The binder, a nanobody, covers one face of a β-sheet and its adjoining loops on the small ribosomal subunit protein bS16 from the Parcubacteria group. All structures and binding outcomes here come from a model; none has been measured.

Target: MLVIRLQRIGKKHQAVFRIVLQDSRWKPQGKALEMLGFYNPHSKEKQIQTERVKFWISKGAQPSPTLHNMFVDAGIVTGEKVKHWQPKKGQAGKAKTEAKAEPVKEKIVAEASPAEVAS

Starting design: QVQLVESGGGPVEAGGSLRLSCAASGRISGLYVFAWFRQAPGKEREFLSVLIWGLGYTSIADSVKGRFTMSRDPAKITVYLQMNGLKPEDTAVYYCAAAKPTVDFDFEDPDDYDDWGQGTQVTVSS

Modelled complex:
């Protein structure tokens, strides 16, 4: 199964991430099939190859929950964000069982459109 | 396919400062990576710093950390290397490099960069 993951690069307190396409059986920090962008968690800046992401999602690639939410925020996919953080101070009752993240089925309007980030 | 032009090199006394500039021409994306390298006579190119264009993220080699700082000006499409506390061992040709990274891209490997400037000489006298 193809997945889209964040792959950490950079130093311990100055981390930056690649957004990569991988086989789900591969080590997260290992080799990747394609480089799809960068993400800086400190500045929240991101650079995403939008049409390549849309293409792979249309081919069944599954983004991690964090990347799914990022792609919704960037307008790359349509859909609801998933809750991957739940406040444990609240109730973990029956409403929390619904907060089990659904398997994210990314829905893109034109999944066939390969993206560019202007070179 | 990006053209790079370095400037700001020259002679400087030990303890002095220089700011190198690397003006890029052509269309660059936020995914582009810029780096500074230097090459002393008889040595291989040494990685100094890297900047991811769209993020403004920088990383500096440990050998020059605390003395060298990399930055950018998006309006001028220019990256800078601020060099402080210069020492005679900093004498080298300084190169700006750029690439659109691949899956195998290593920020510190000069062979992974596609576009290079002509270099600017920095000479630090004792």
């Amino acid at each position: 199964m193809l997945v889209i993951r964040l792959q950490r690069i950079g130093k311990k307190h100055q981390a930056v991430f690649r957004i990569v396409l991988q086989d789900s059986r591969w080590k997260p920090q290992g080799k990747a099939l394609e480089m799809l962008g960068f993400y800086n968690p400190h500045s929240k800046e991101k650079q995403i190859q939008t049409e390549r992401v849309k293409f792979w999602i249309s081919k069944g690639a599954q983004p991690s929950p964090t990347l799914h939410n990022m792609f919704v925020d960037a307008g790359i996919v349509t859909g609801e964000k998933v809750k991957h953080w739940q406040p444990k101070k609240g109730q973990a009752g029956k409403a929390k069982t619904e907060a089990k993240a659904e398997p994210v089925k990314e829905k893109i309007v034109a999944e066939a459109s390969p993206a560019e980030v202007a070179s | 396919q990006v053209q790079l032009v370095e400037s700001g090199g020259g002679p400087v006394e030990a303890g002095g400062s220089l700011r190198l500039s690397c003006a890029a021409s052509g269309r660059i994306s936020g995914l582009y990576v810029f780096a500074w390298f230097r090459q002393a006579p008889g040595k291989e190119r040494e990685f100094l710093s890297v900047l991811i264009w769209g993020l403004g993220y920088t990383s500096i080699a440990d050998s020059v950390k605390g003395r060298f700082t990399m930055s950018r000006d998006p309006a001028k499409i220019t990256v800078y290397l601020q060099m402080n506390g210069l020492k005679p061992e900093d004498t080298a040709v300084y190169y700006c490099a750029a690439a659109k990274p691949t899956v195998d891209f290593d920020f510190e490997d000069p062979d992974d960069y596609d576009d290079w400037g002509q270099g600017t000489q920095v000479t630090v006298s004792s």

Numbering runs sequentially along each chain, without an antibody scheme. The target's sheet presents a hydrophobic patch of I9, V16, M35 and F38, bordered by polar residues such as K11, Q14, R18 and Q47. All three binder CDRs reach F38, while the framework's D62 forms a salt bridge with target K11.

## Step 1: Y32→F

The binder's Y32, in CDR1, has no persistent contact with the target. The predicted interface with Y32→F is about as good as the starting one. F32 makes no lasting contact either, so the hydroxyl probably matters little, and the starting sequence remains the working design.

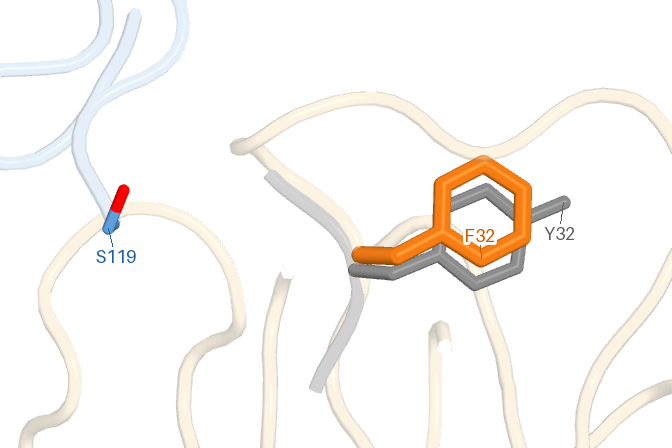
Y32→F near target S119, with the old side chain gray, the new one orange and target residues blue. These views use one predicted model apiece and draw its polar contacts as dashes; some don't hold up in repeat predictions, and the text doesn't count them.

## Step 2: L31→V/F105→Q

L31 in CDR1 rests against target G37, F38, Q47 and Q49, while F105 in CDR3 only grazes target R18. Were the binder to take on L31→V/F105→Q, the expected result would be a large loss of binding. The model finds no reliable placement, and the pair is dropped. Valine may be too short to span leucine's site, but either replacement could be responsible.

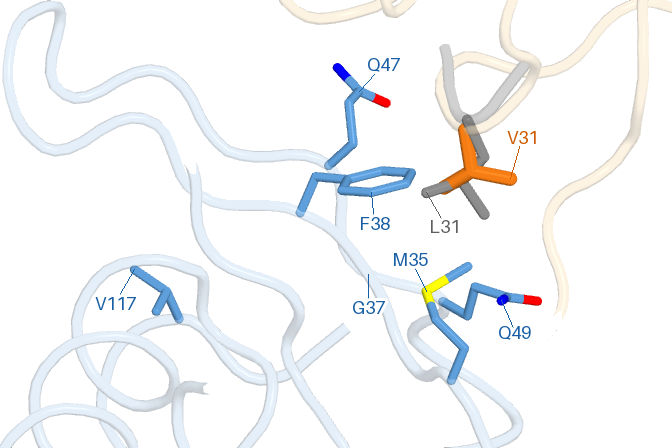
L31→V with target M35, G37, F38, Q47 and Q49.

## Step 3: L31→P

The same leucine, lying over target G37 and F38, now changes alone. Predicted affinity after L31→P stands far below that of the working design, with no convincing pose. Proline has little reach and restricts the backbone, either of which could unseat CDR1. Leucine stays.

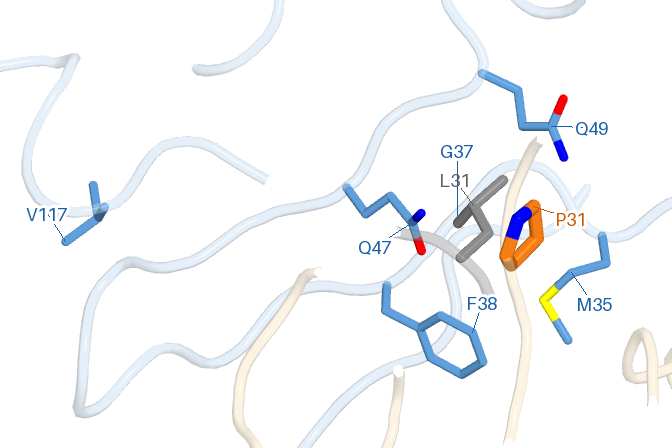
L31→P with target M35, G37, F38, Q47 and Q49.

## Step 4: L31→M

Methionine is next in place of the leucine that touches target G37, F38, Q47 and Q49. Introduced into this binder, L31→M improves predicted binding and enters the working design. M31 keeps those partners and adds target M35. A longer, flexible, nonpolar chain probably lies well across the opening left by G37, which has no side chain. The gain comes even though binder V33 and F107 lose contact with target F38, and binder P101 with target M35.

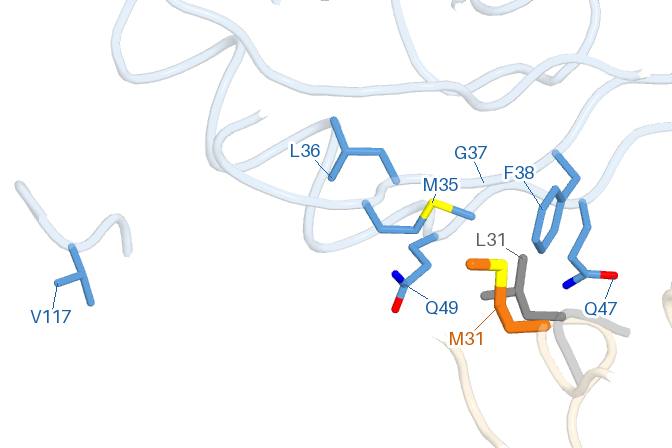
L31→M with target M35, L36, G37, F38, Q47 and Q49.

## Step 5: F107→I

F107 in CDR3 leans on target I9. The modelled interface with F107→I is much worse than the working design's, and no dependable pose emerges. Isoleucine is hydrophobic too, so the ring's size and shape probably count, whether for reaching I9 or supporting the loop. F107 is retained.

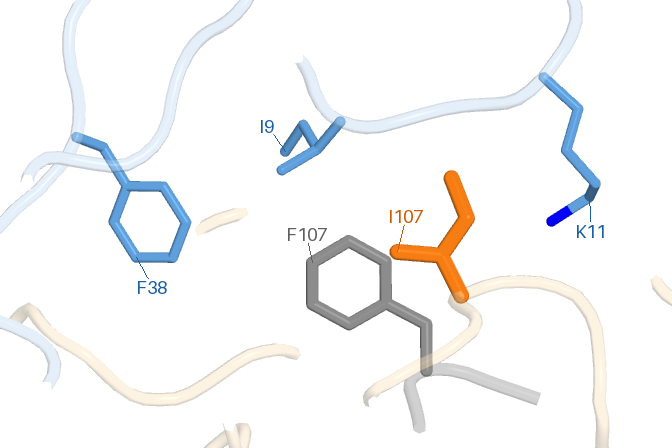
F107→I with target I9, K11 and F38.

## Step 6: I52→M

I52 in CDR2 sits against target V16 and F38. With I52→M, the binder would be expected to lose much of its binding. The complex becomes uncertain and the replacement is discarded. This site may need isoleucine's compact, branched shape more than extra reach.

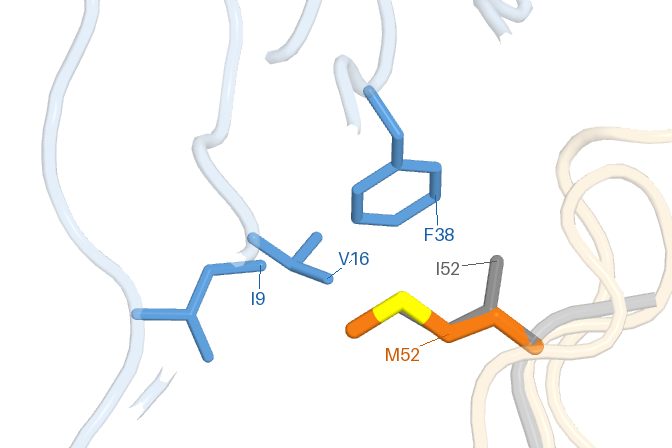
I52→M with target I9, V16 and F38.

## Step 7: Y57→L/F107→Y

Y57 in CDR2 touches target V16 and hydrogen-bonds to the backbone of target Q14; F107 contacts target I9. Computed affinity after Y57→L/F107→Y falls far below the working design's, without a credible pose. Leucine cannot make that side-chain hydrogen bond, and tyrosine brings a hydroxyl toward a nonpolar spot. Either could hurt, and neither is kept.

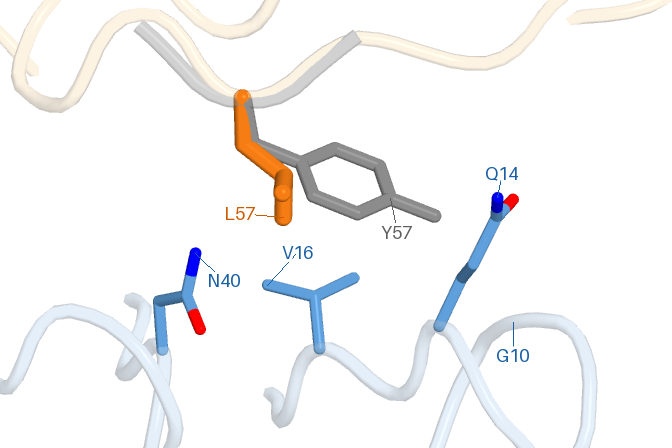
Y57→L laid onto the earlier design's pose, with target G10, Q14, V16 and N40.

## Step 8: I52→S

Here serine replaces the isoleucine that meets target V16 and F38. I52→S severely impairs predicted binding, and the model cannot place the binder with confidence. A small polar group would leave this patch poorly covered. Since methionine also fares badly, both shape and hydrophobicity seem to matter, and I52 stays.

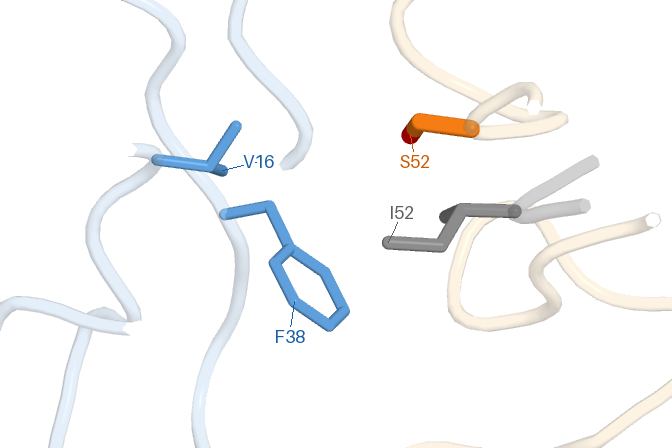
I52→S with target V16 and F38.

## Step 9: L55→I

L55 in CDR2 lies against target F38, E45 and K46. The predicted interface with L55→I is better than the working design's, so it is carried forward. I55 holds these contacts and adds target Q47; branching nearer the backbone may fit it more closely to this strand. Elsewhere, binder W53 picks up target V117, while binder I52 loses V16 and Y57 loses its hydrogen bond to Q14, so the contacts only partly explain the gain.

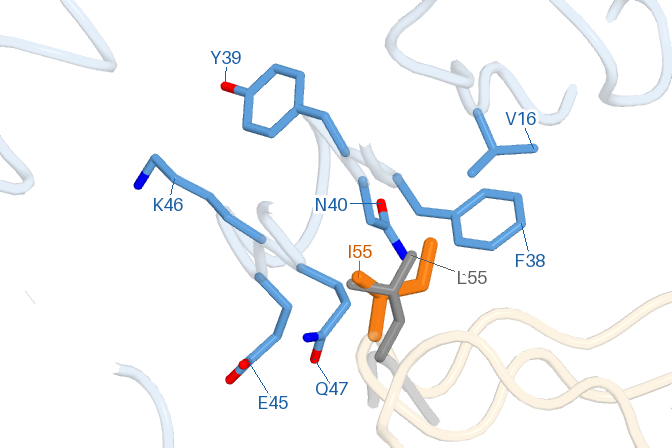
L55→I with target V16, F38, N40, E45, K46 and Q47.

## Step 10: I55→T/T58→I

I55 now contacts target F38 and E45 through Q47, while T58, also in CDR2, just brushes target Q14. Taking on I55→T/T58→I would bring a large predicted loss of binding. No trustworthy pose remains, and the pair is set aside. Threonine keeps the branching but offers F38 less nonpolar surface, a plausible cause that cannot be separated from the change at 58.

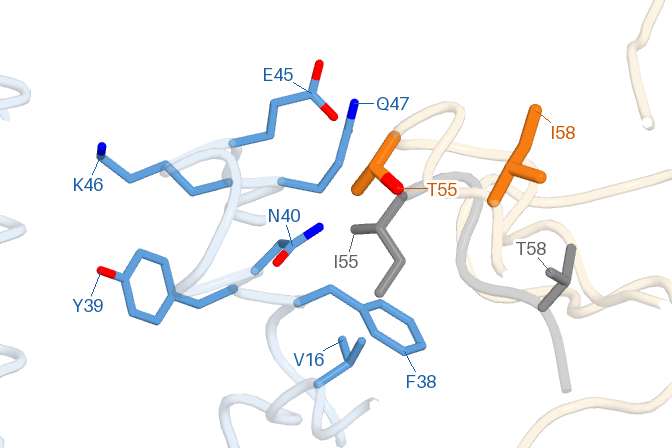
I55→T/T58→I with target V16, F38, N40, E45, K46 and Q47.

## Step 11: R27→Y/G54→M

R27 in CDR1 has no steady partner on the target, and G54 in CDR2 only skims target K46 and Q47. Expected affinity after R27→Y/G54→M is far below the working design's. The placement is unreliable, and both are dropped. A side chain at 54 might crowd the target or strain the loop, though R27→Y may contribute.

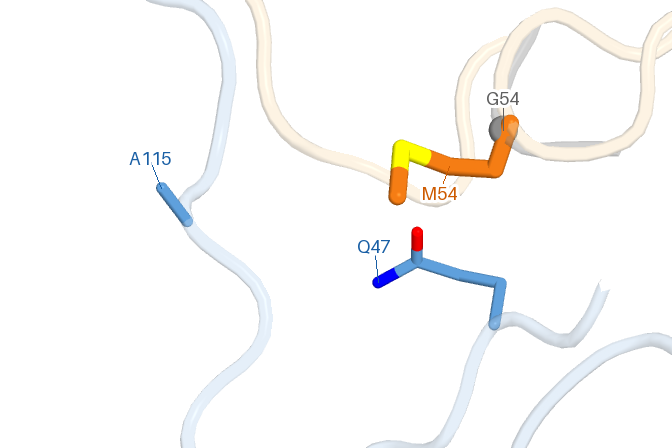
G54→M laid onto the earlier design's pose, with target Q47 and A115.

## Step 12: S29→D/Y57→W

S29 in CDR1 touches E116 in the target's tail, and Y57 rests on target Q14 and V16. Together, S29→D/Y57→W improve predicted binding, and both join the working design.

W57 keeps tyrosine's partners, adds target N40 and restores the hydrogen bond to the Q14 backbone. Binder S59 also gains a hydrogen bond to Q14. D29 has no lasting target contact, and binder W53 lets go of target V117. The indole, a broad ring with its own hydrogen-bond donor, is a plausible source of the gain, but neither replacement is tested alone.

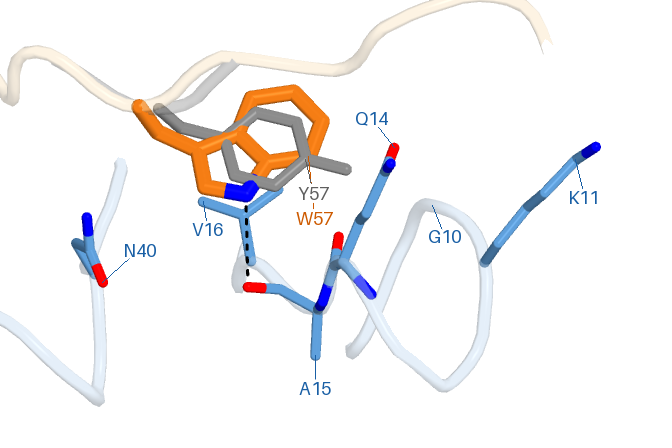
Y57→W with target K11, Q14, A15, V16 and N40.

## Step 13: I52→F

The binder's I52 sits on the hydrophobic patch at target F38. The modelled interface with I52→F is worse than the working design's, so isoleucine remains. F52 touches target F38 and I9, while binder F107 loses its hold on I9. The bigger ring apparently displaces a neighbour, again suggesting a site fitted to isoleucine.

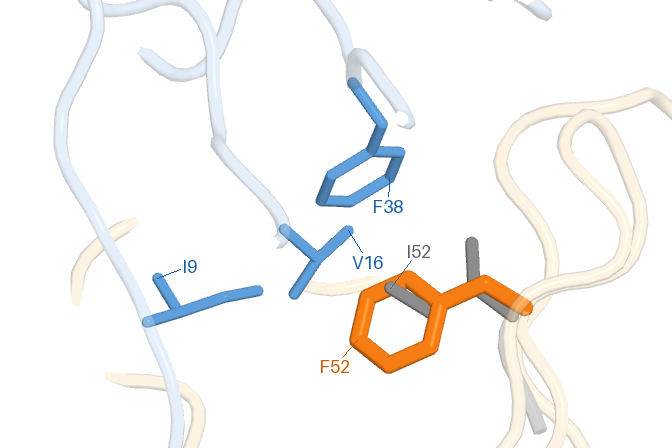
I52→F with target I9, V16 and F38.

## Step 14: G54→Q

G54 lies at the very edge of contact with target E45, K46 and Q47. Were the binder to adopt G54→Q, predicted binding would drop sharply. Q54 reaches target Q47, but binder I55 loses that same contact. Glycine, which is kept, probably gives the loop the room or backbone freedom to seat I55, a reading consistent with the earlier variant containing G54→M.

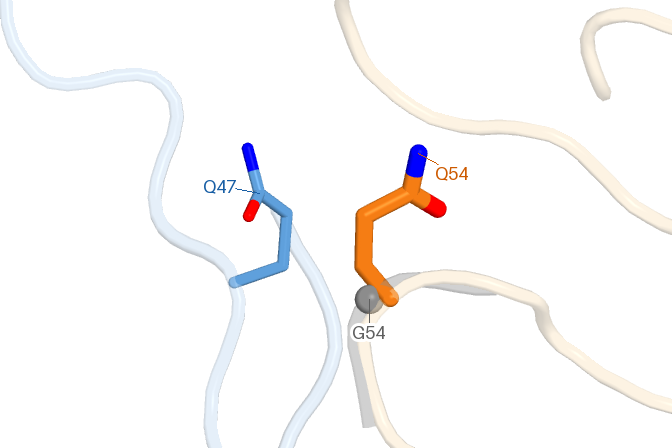
G54→Q with target Q47.

## Step 15: M31→S/W57→I

M31 spans target M35, G37, F38, Q47 and Q49; W57 covers target Q14, V16 and N40 and bonds to the Q14 backbone. Predicted affinity after M31→S/W57→I lies far below the working design's, with no secure pose. Both side chains shrink and the indole's donor disappears, probably weakening two anchors at once. Their shares are unknown, and the pair is discarded.

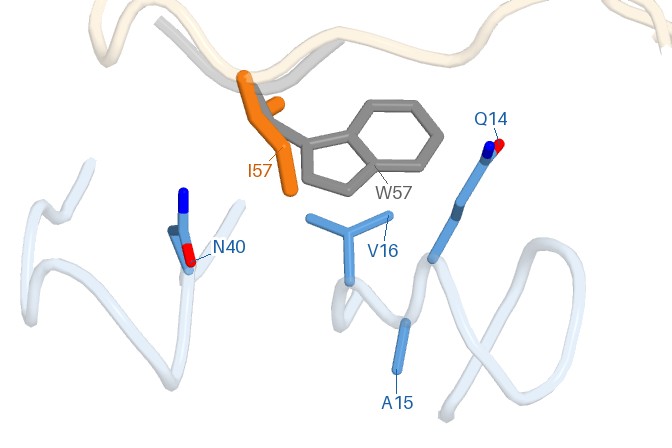
W57→I laid onto the earlier design's pose, with target Q14, A15, V16 and N40.

## Step 16: M31→R

Arginine replaces the methionine lying across target M35, G37, F38, Q47 and Q49. M31→R greatly impairs computed binding, and methionine stays. R31 touches M35 and hydrogen-bonds to Q49, but leaves G37, F38 and Q47. Its charged tip probably draws it toward polar surroundings, so length without nonpolar character appears insufficient.

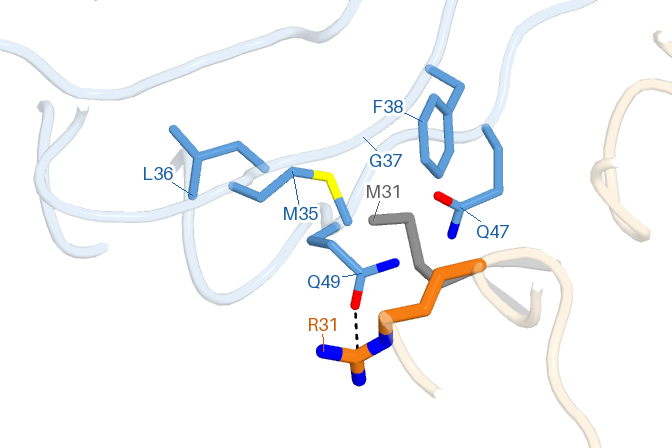
M31→R with target M35, G37, F38, Q47 and Q49.

## The resulting design

The best design overall comes from step 12 and carries S29→D/L31→M/L55→I/Y57→W. It is predicted to bind far better than the starting design, with a confidently modelled interface.

Final design: QVQLVESGGGPVEAGGSLRLSCAASGRIDGMYVFAWFRQAPGKEREFLSVLIWGIGWTSIADSVKGRFTMSRDPAKITVYLQMNGLKPEDTAVYYCAAAKPTVDFDFEDPDDYDDWGQGTQVTVSS

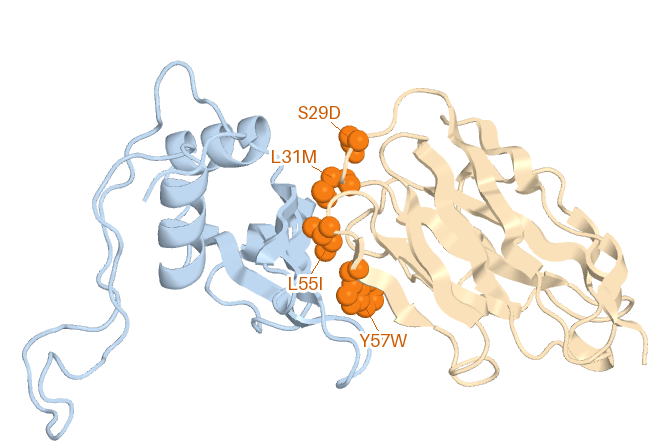
The whole final complex, with the target pale blue, the binder pale orange and side chains that differ from the start as orange spheres.

## What this target wants

The predictions favor close nonpolar packing around target F38: a long, flexible methionine at binder position 31 and compact isoleucines at 52 and 55, with glycine left at 54. They also favor aromatic rings on the flanks, with phenylalanine at 107 against target I9 and tryptophan at 57, adopted together with D29, covering target V16 and bonding to the Q14 backbone.

The final model also has binder P101 on target F38, S59 hydrogen-bonded to target Q14, D62 paired with target K11, and V103 making a backbone hydrogen bond with target R18. None of these binder positions is varied, so their preferences are untested.

The predictions argue against proline or arginine at 31, a longer, bulkier or small polar residue at 52, a long side chain at 54, and isoleucine in place of the ring at 107. Smaller residues at 55 and 57 are suspect too, though tried only in pairs. A new contact seems worth little here if it draws the binder off F38 or displaces a well-seated neighbour.